User: A tryptophan sits in a loop near the N terminus of my target, an ankyrin repeat domain-containing protein from Actinomycetes. How does my nanobody meet the surface around it?

Target: MENTWTPAHQAVEDEDAKTLARLLANGVDPDEVCHNMTLLTHAIDMEGDGALQSGSPLSVHTTAVLLAFGADPQLADPGGHTPLDLALSYGHNLATRLLQQHINAEDAPTQARG

Starting nanobody: QVQLQESGGGLVQPGGSLRLSCAASGRTFSTDYMSWFRQAPGKEREFVAVARPGNIPSFYADSVQGRFTVSRDDAKNTVYLQMNSLKPEDTAVYYCAIGKSFSPGSPRDYWGQGTQVTVSS

Co-folded model of the target and the binder:
Amino acid sequence: MENTWTPAHQAVEDEDAKTLARLLANGVDPDEVCHNMTLLTHAIDMEGDGALQSGSPLSVHTTAVLLAFGADPQLADPGGHTPLDLALSYGHNLATRLLQQHINAEDAPTQARG
Amino acid sequence: QVQLQESGGGLVQPGGSLRLSCAASGRTFSTDYMSWFRQAPGKEREFVAVARPGNIPSFYADSVQGRFTVSRDDAKNTVYLQMNSLKPEDTAVYYCAIGKSFSPGSPRDYWGQGTQVTVSS
């Protein structure tokens, strides 16, 4: 069979912020890794891809939910790409702004994820 | 009308290298995701790598990270897979695929016929 997402990663793949929020509220780790993606890098990829493929306005919904539930805005995926690297690569200005705000709210670059 | 043709497979010793190519025709794919999958005998097809459009970084399965490099030449409508430090477990039929999602689990719109890679001493 093809690769299978966890429920939270499937909610990101489906751009289903309501289901994602429910899962996070029920204790899913906001920094969960599946298929070499964190939830946050997966969300930014889906939002950037959607705009690239459809020409639709950029969405920030799943990224915002993850950050609100404490996803580490600086945690690189296993391939070494940070959420900010990806947001900049896509030109995802809303995600870039949200990430910067959460990074600035942390005390130092070495602060552990929350 | 879209056709994908892989080439470059073959027999190679462990530790060796191969470069696969996949030429696409029928339309341009400059905004599409160009991926490699592989299937060993008796196993499910698995994601290997994706070359994403523009400057978006390529993405790799954990089992090949650091050994394989995917790249694309949009002018030639072609995706490449450079495979270094090959291991017997890399033995599989390698397929190129093109789709509108980067995701390893998402369906692809187009598939090639496959090219055999065999890593054996």

Reply: The structures are predictions, and every verdict on binding is computed from them, not measured. Numbering is sequential along each chain, with no antibody scheme.

That tryptophan, target W5, lies against binder P104. Nearby, the target's helices present acidic E13, D45 and D49, alongside methionines M37 and M46. The binder's CDR3 reaches into this area, while CDR2 stretches from target N36 to Y90. Each variant is compared with the reference, the best design so far.

User: Binder T31 in CDR1 hydrogen-bonds through its backbone to target Q53, K100 in CDR3 rests on Q53, and F59 in CDR2 covers N36 and M37. Does T31S+F59Y+K100R make the association less stable?

Reply: Yes, it is predicted to be less stable. No reliable binding mode emerges, and the blame cannot be divided among these conservative substitutions.

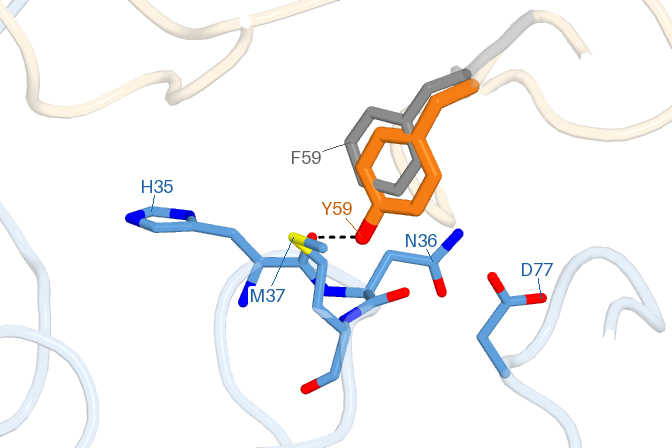
F59Y is shown near target N36 and M37, with the old side chain gray, the new one orange and target residues blue. The close-ups each come from a single predicted structure, whose polar contacts are dashed; only those that persist from model to model count as bonds in the text.

User: Is F59G alone, which removes the ring from target N36 and M37, likely to strengthen binding?

Reply: No, it probably weakens it. The complex becomes uncertain, perhaps because glycine leaves the greasy methionine side chain uncovered.

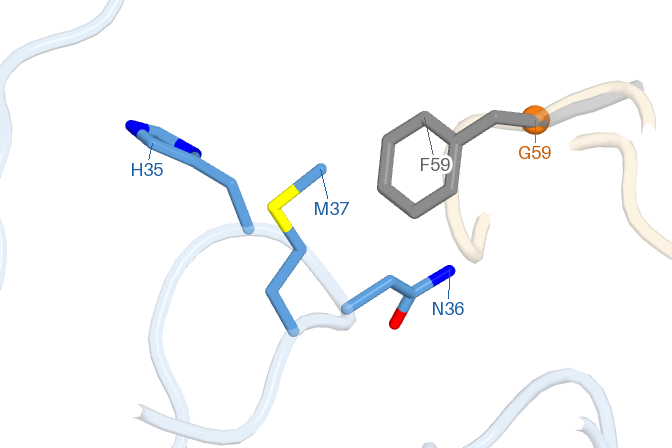
F59G is overlaid on the reference pose beside target H35, N36 and M37.

User: Y33 in CDR1 hydrogen-bonds to target D49 and leans on D49 and Q53. Say whether Y33K hurts or helps binding.

Reply: It is predicted to help, and becomes the reference. Lysine forms a salt bridge with target D45 and still touches D49. A positive charge beside these acids plausibly outweighs the packing lost at target W5, Q53 and L86.

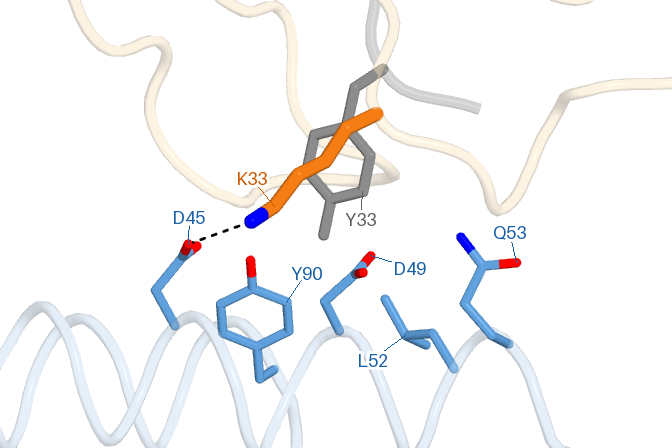
Y33K is shown with target D45, D49 and Q53.

User: In this reference, S103 in CDR3 touches and hydrogen-bonds to target W5. Does S103H reduce the binder's hold?

Reply: Yes, the predicted hold is greatly reduced. The binder has no dependable placement, so I can only suggest that a ring fits poorly where serine sits in this pose.

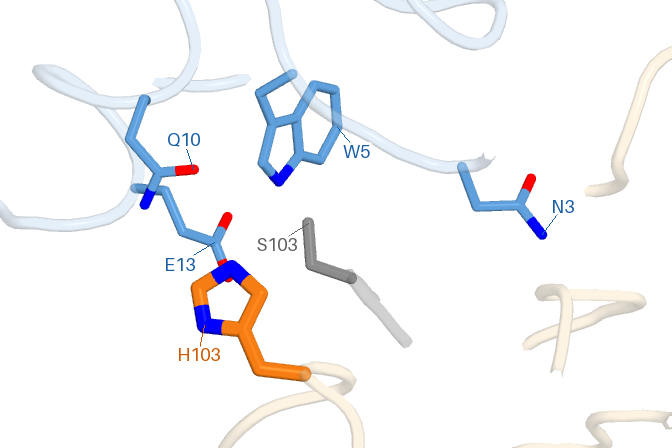
S103H is overlaid on the reference pose near target W5 and E13.

User: R52 in CDR2 forms a salt bridge with target D45, F102 in CDR3 contacts W5 and M37, and S103 bonds to W5. Which way would R52W+F102D+S103T move binding?

Reply: Sharply downward in the prediction, with no convincing complex. Losing the salt bridge and bringing aspartate toward an acidic surface are both plausible costs, but neither is isolated.

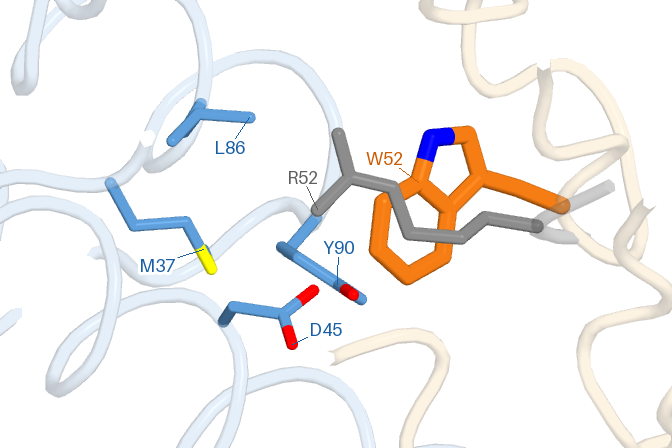
R52W is shown with target M37, D45, L86 and Y90.

User: P57 in CDR2 sits against target H81. What is the net effect of P57V?

Reply: A large predicted loss, leaving the pose unresolved. Valine is also small and nonpolar, so proline's constraint on the backbone may be what matters.

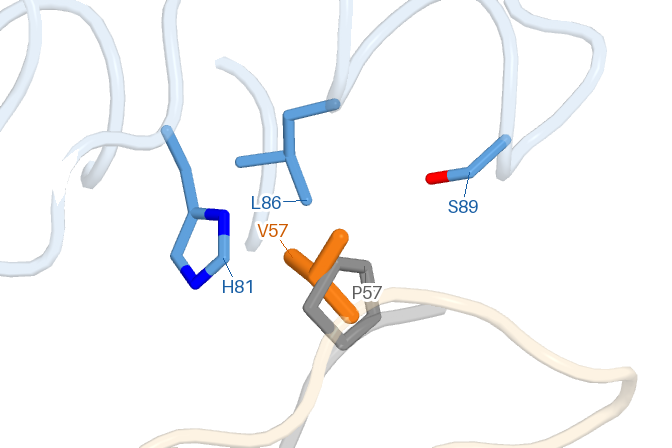
P57V is shown beside target H81, L86 and S89.

User: K33 pairs with target D45 and touches D49, while G105 in CDR3 has no lasting contact. Does K33S+G105F make the association less stable?

Reply: No, it is predicted to become more stable, and both substitutions carry forward. The binder shifts: S33 makes no regular contact, while F105 settles onto target N3, T4, W5 and H35. Binder R52 gains a hydrogen bond to target Y90, and framework Q65 gains one to N36, though some CDR2 packing goes. Covering the tryptophan with a ring is an appealing explanation, but the substitutions arrive together.

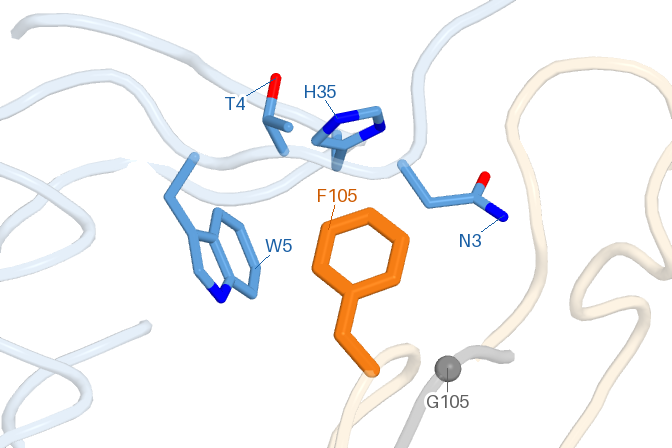
G105F is shown by target N3, T4, W5 and H35, with the old binder overlaid on the new pose.

User: S101 in CDR3 only grazes target D49 and Q53, and F105 covers the W5 patch. Is S101G+F105Y likely to strengthen binding?

Reply: No, it probably weakens it. Y105 lies on target M1, N3 and W5, away from H35. Binder F102 gains contacts, but the R52 bond to target Y90 and the S103 bond to E13 disappear. Glycine may loosen the loop, though either substitution could be responsible.

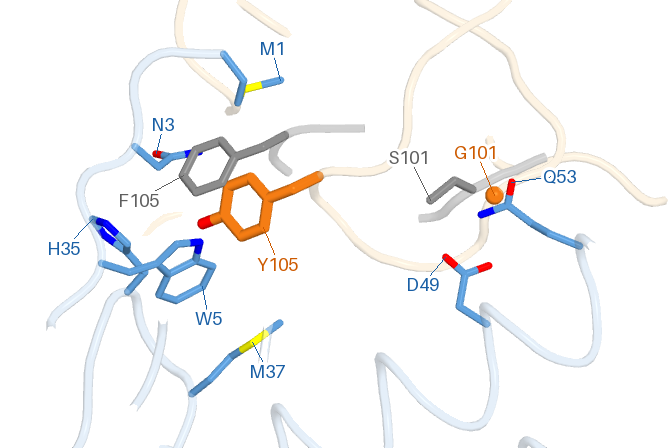
S101G+F105Y is shown near target N3, W5, D49 and Q53, with the old binder overlaid on the new pose.

User: P57 now rests on both target H81 and L86. Say whether P57T hurts or helps.

Reply: It is predicted to hurt badly, and no trustworthy pose remains. Threonine fares like valine, supporting the idea that proline shapes CDR2.

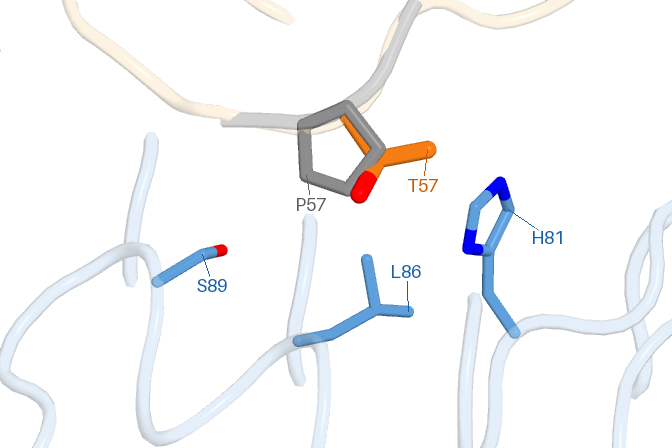
P57T is overlaid on the reference pose near target H81, L86 and S89.

User: Does F105H, replacing the ring on target N3, T4, W5 and H35, reduce the hold?

Reply: Yes, the modelled hold drops greatly. Histidine still touches N3 and W5 and hydrogen-bonds to the N3 backbone, but leaves T4 and H35. Binder F102 also loses target M46. A smaller, more polar ring probably covers this patch too poorly for new hydrogen bonds to compensate.

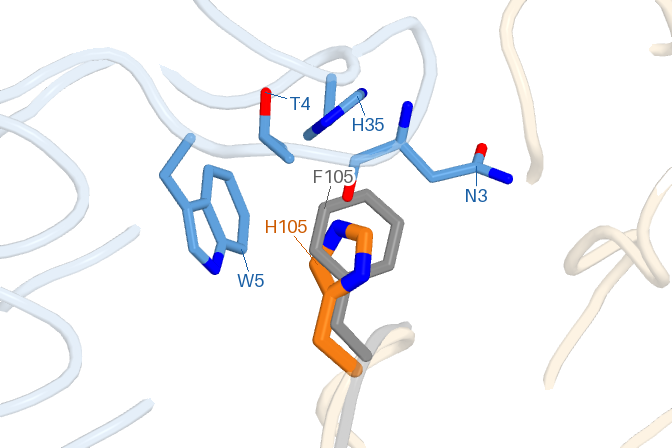
F105H is shown against target N3, T4, W5 and H35.

User: F59 covers target N36 and M37, and F102 lies across M37, D45, M46 and D49. Which way would F59H+F102K move binding?

Reply: Far downward, by prediction, with no credible placement. Both substitutions take a nonpolar ring away from methionine, which may cost more than a charge near the acids could repay.

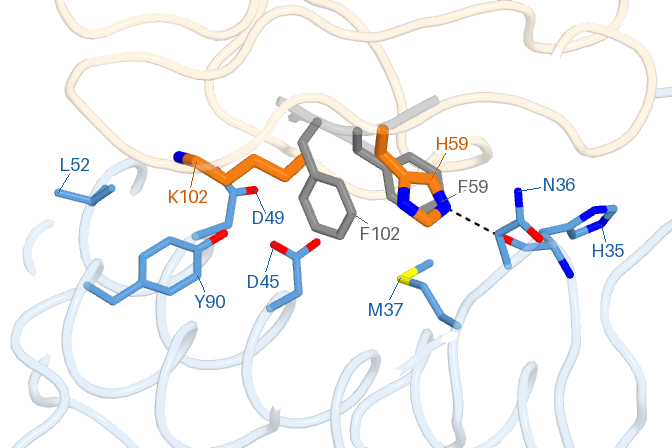
F59H+F102K is shown with target N36, M37, D45 and D49.

User: In the current pose, S103 hydrogen-bonds to target E13. What is the net effect of S103H here?

Reply: A predicted net gain, making this the reference. Histidine hydrogen-bonds to target E13 and D45 and nestles against M37 and M46. Binder S101 gains a bond to target D49, while F102 leaves M37 and R52 loses its bond to Y90.

A ring with polar nitrogens suits a spot mixing acids and methionines. The same substitution does poorly before K33S+G105F, so its value seems to depend on the pose and on neighboring residues.

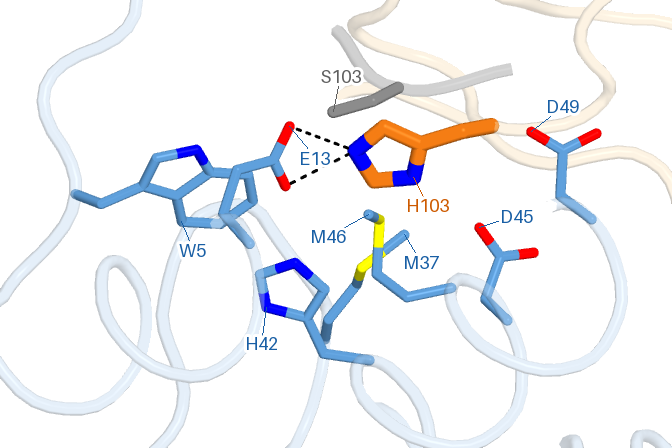
S103H is shown among target E13, M37, D45 and M46.

User: Does S101H, replacing the serine now bonded to target D49, make the association less stable?

Reply: No, predicted stability is about the same, so serine stays. Histidine keeps the D49 bond and adds contact with target Q53, which apparently contributes little.

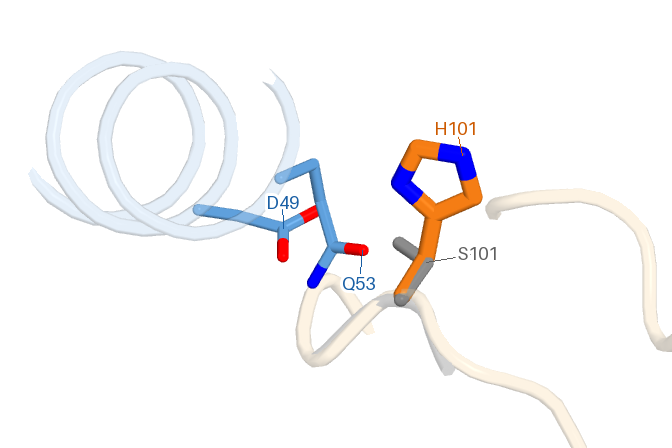
S101H is shown beside target D49 and Q53.

User: F29 in CDR1 has no persistent target contact. F102 bonds through its backbone to target D49 and touches L52 and Y90, while F105 covers N3, W5, H35 and M37. Is F29S+F102L+F105Y likely to strengthen binding?

Reply: Yes, likely, and all three enter the reference. S29 stays off the target, and L102 keeps the backbone bond without the ring's packing. Y105 retains its neighbors and adds a hydrogen bond to the target H35 backbone, while framework E44 meets target E2.

That bond may help, and it is absent from the earlier S101G+F105Y variant. Still, no substitution here can be credited alone.

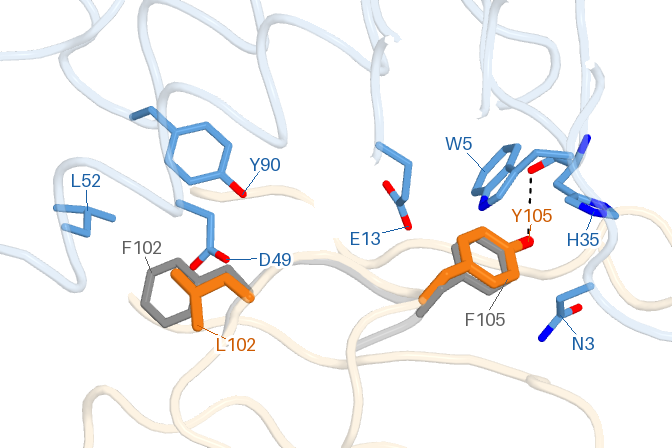
F102L+F105Y is shown with target W5, H35, D49 and Y90.

User: I56 in CDR2 lies on target S89 and Y90, F59 on N36 and M37, and H103 bridges E13 and D45. Say whether I56Q+F59W+H103Y hurts or helps.

Reply: It is expected to hurt severely. Without a reliable complex the cause is unclear, though added polarity at binder position 56 and bulkier rings at 59 and 103 could each disturb the fit.

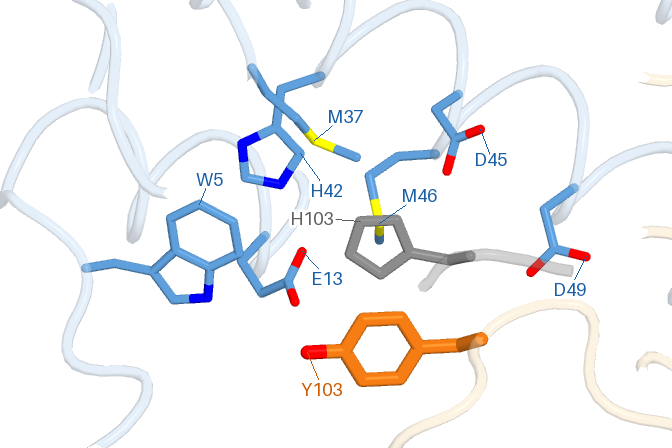
H103Y is overlaid on the reference pose among target E13, M37, D45 and M46.

User: K100 just brushes target D49 and Q53, L102 has its backbone bond to D49, and H103 bonds to E13 and D45. Does K100H+L102Y+H103W reduce the hold?

Reply: Yes, the predicted hold is much reduced. H100 makes a backbone bond to target Q53, Y102 adds packing on D49, L52 and Y90, and W103 spreads over W5, M37, H42, D45 and M46. However, the hydrogen bonds to E13 and D45 vanish. Crowding those acids without bonding to them may be the cost, though this is not isolated.

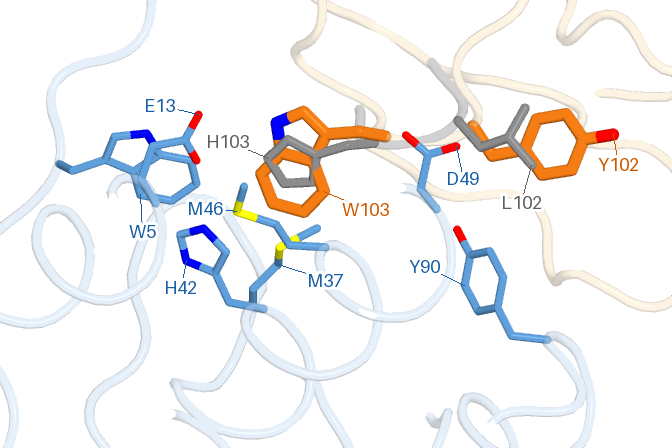
L102Y+H103W is shown with target E13, M37, M46, D49 and Y90.

User: Which way would L102F+H103S move binding, restoring the starting residues where the binder now bonds to target D49, E13 and D45?

Reply: Steeply downward in the model. F102 moves onto target M37, D45, M46 and D49, and S103 keeps only the E13 bond. Despite new contacts at Q53 and L86, binder S101 loses its bond to D49 and Y105 its bond to H35. This suggests that the CDR3 residues position one another.

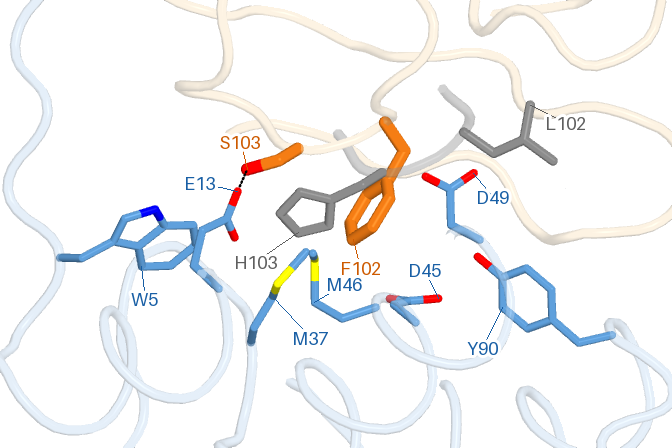
L102F+H103S is shown near target E13, M37, D45, M46 and D49.

User: S101 hydrogen-bonds to target D49. What is the net effect of S101R?

Reply: Essentially none is predicted, so the reference stands. Arginine forms a salt bridge with D49 and touches Q53, while packing at target E2 and N3 is lost. Serine, histidine and arginine all donate hydrogen bonds, which may be all this position needs.

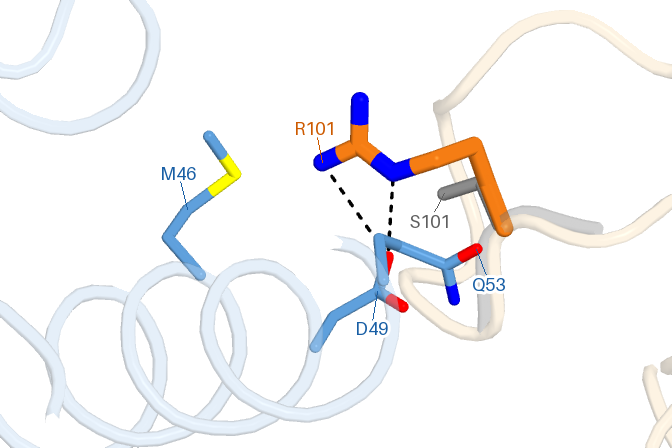
S101R is shown with target M46, D49 and Q53.

User: L102 contacts target D49 through its backbone. Does L102W make the association less stable?

Reply: Yes, it is predicted to be less stable. Tryptophan keeps that bond and reaches target L52 and Y90, and binder N55 gains a backbone bond to S89. These added contacts do not explain the decline.

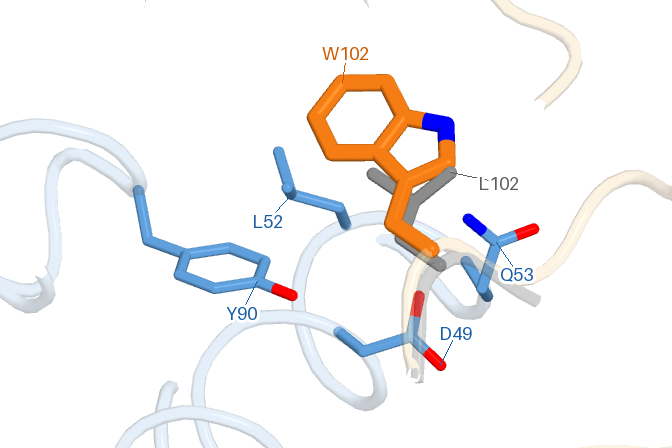
L102W is shown near target D49, L52, Q53 and Y90.

User: Which design comes out best?

Reply: The one carrying F29S+Y33S+F102L+S103H+G105Y relative to the start. It is predicted to bind far better, with a confidently modelled interface.

Final nanobody: QVQLQESGGGLVQPGGSLRLSCAASGRTSSTDSMSWFRQAPGKEREFVAVARPGNIPSFYADSVQGRFTVSRDDAKNTVYLQMNSLKPEDTAVYYCAIGKSLHPYSPRDYWGQGTQVTVSS

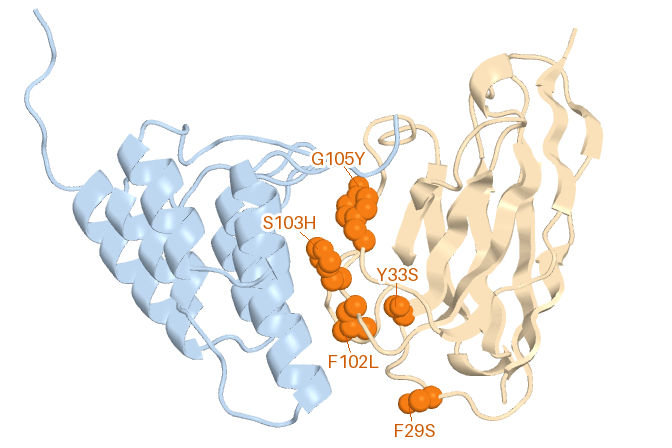
The whole final complex shows the target pale blue, the binder pale orange and the side chains that differ from the start as orange spheres.

User: What does this target want from a binder?

Reply: The predictions favor a CDR3 that pairs the acids with hydrogen-bond donors while covering the nonpolar surface beside them. In the final pose, that means histidine at binder 103, bridging target E13 and D45 against M37 and M46. It also means phenylalanine or tyrosine at 105 over target W5 and H35. Target D49 takes a donor at binder 101, with no evident bonus for charge, and a backbone bond from 102, where leucine fares better than tryptophan.

In CDR2, they favor keeping P57 against target H81 and F59 over N36 and M37. Binder R52, paired with target D45, and I56, on S89 and Y90, also persist, although neither is varied alone. Framework Y60 and Q65 add hydrogen bonds to target N36.

The predictions argue against replacing P57, stripping the ring from 59, placing histidine at 105, or adding bulk at 102 and 103 merely to touch more of the target.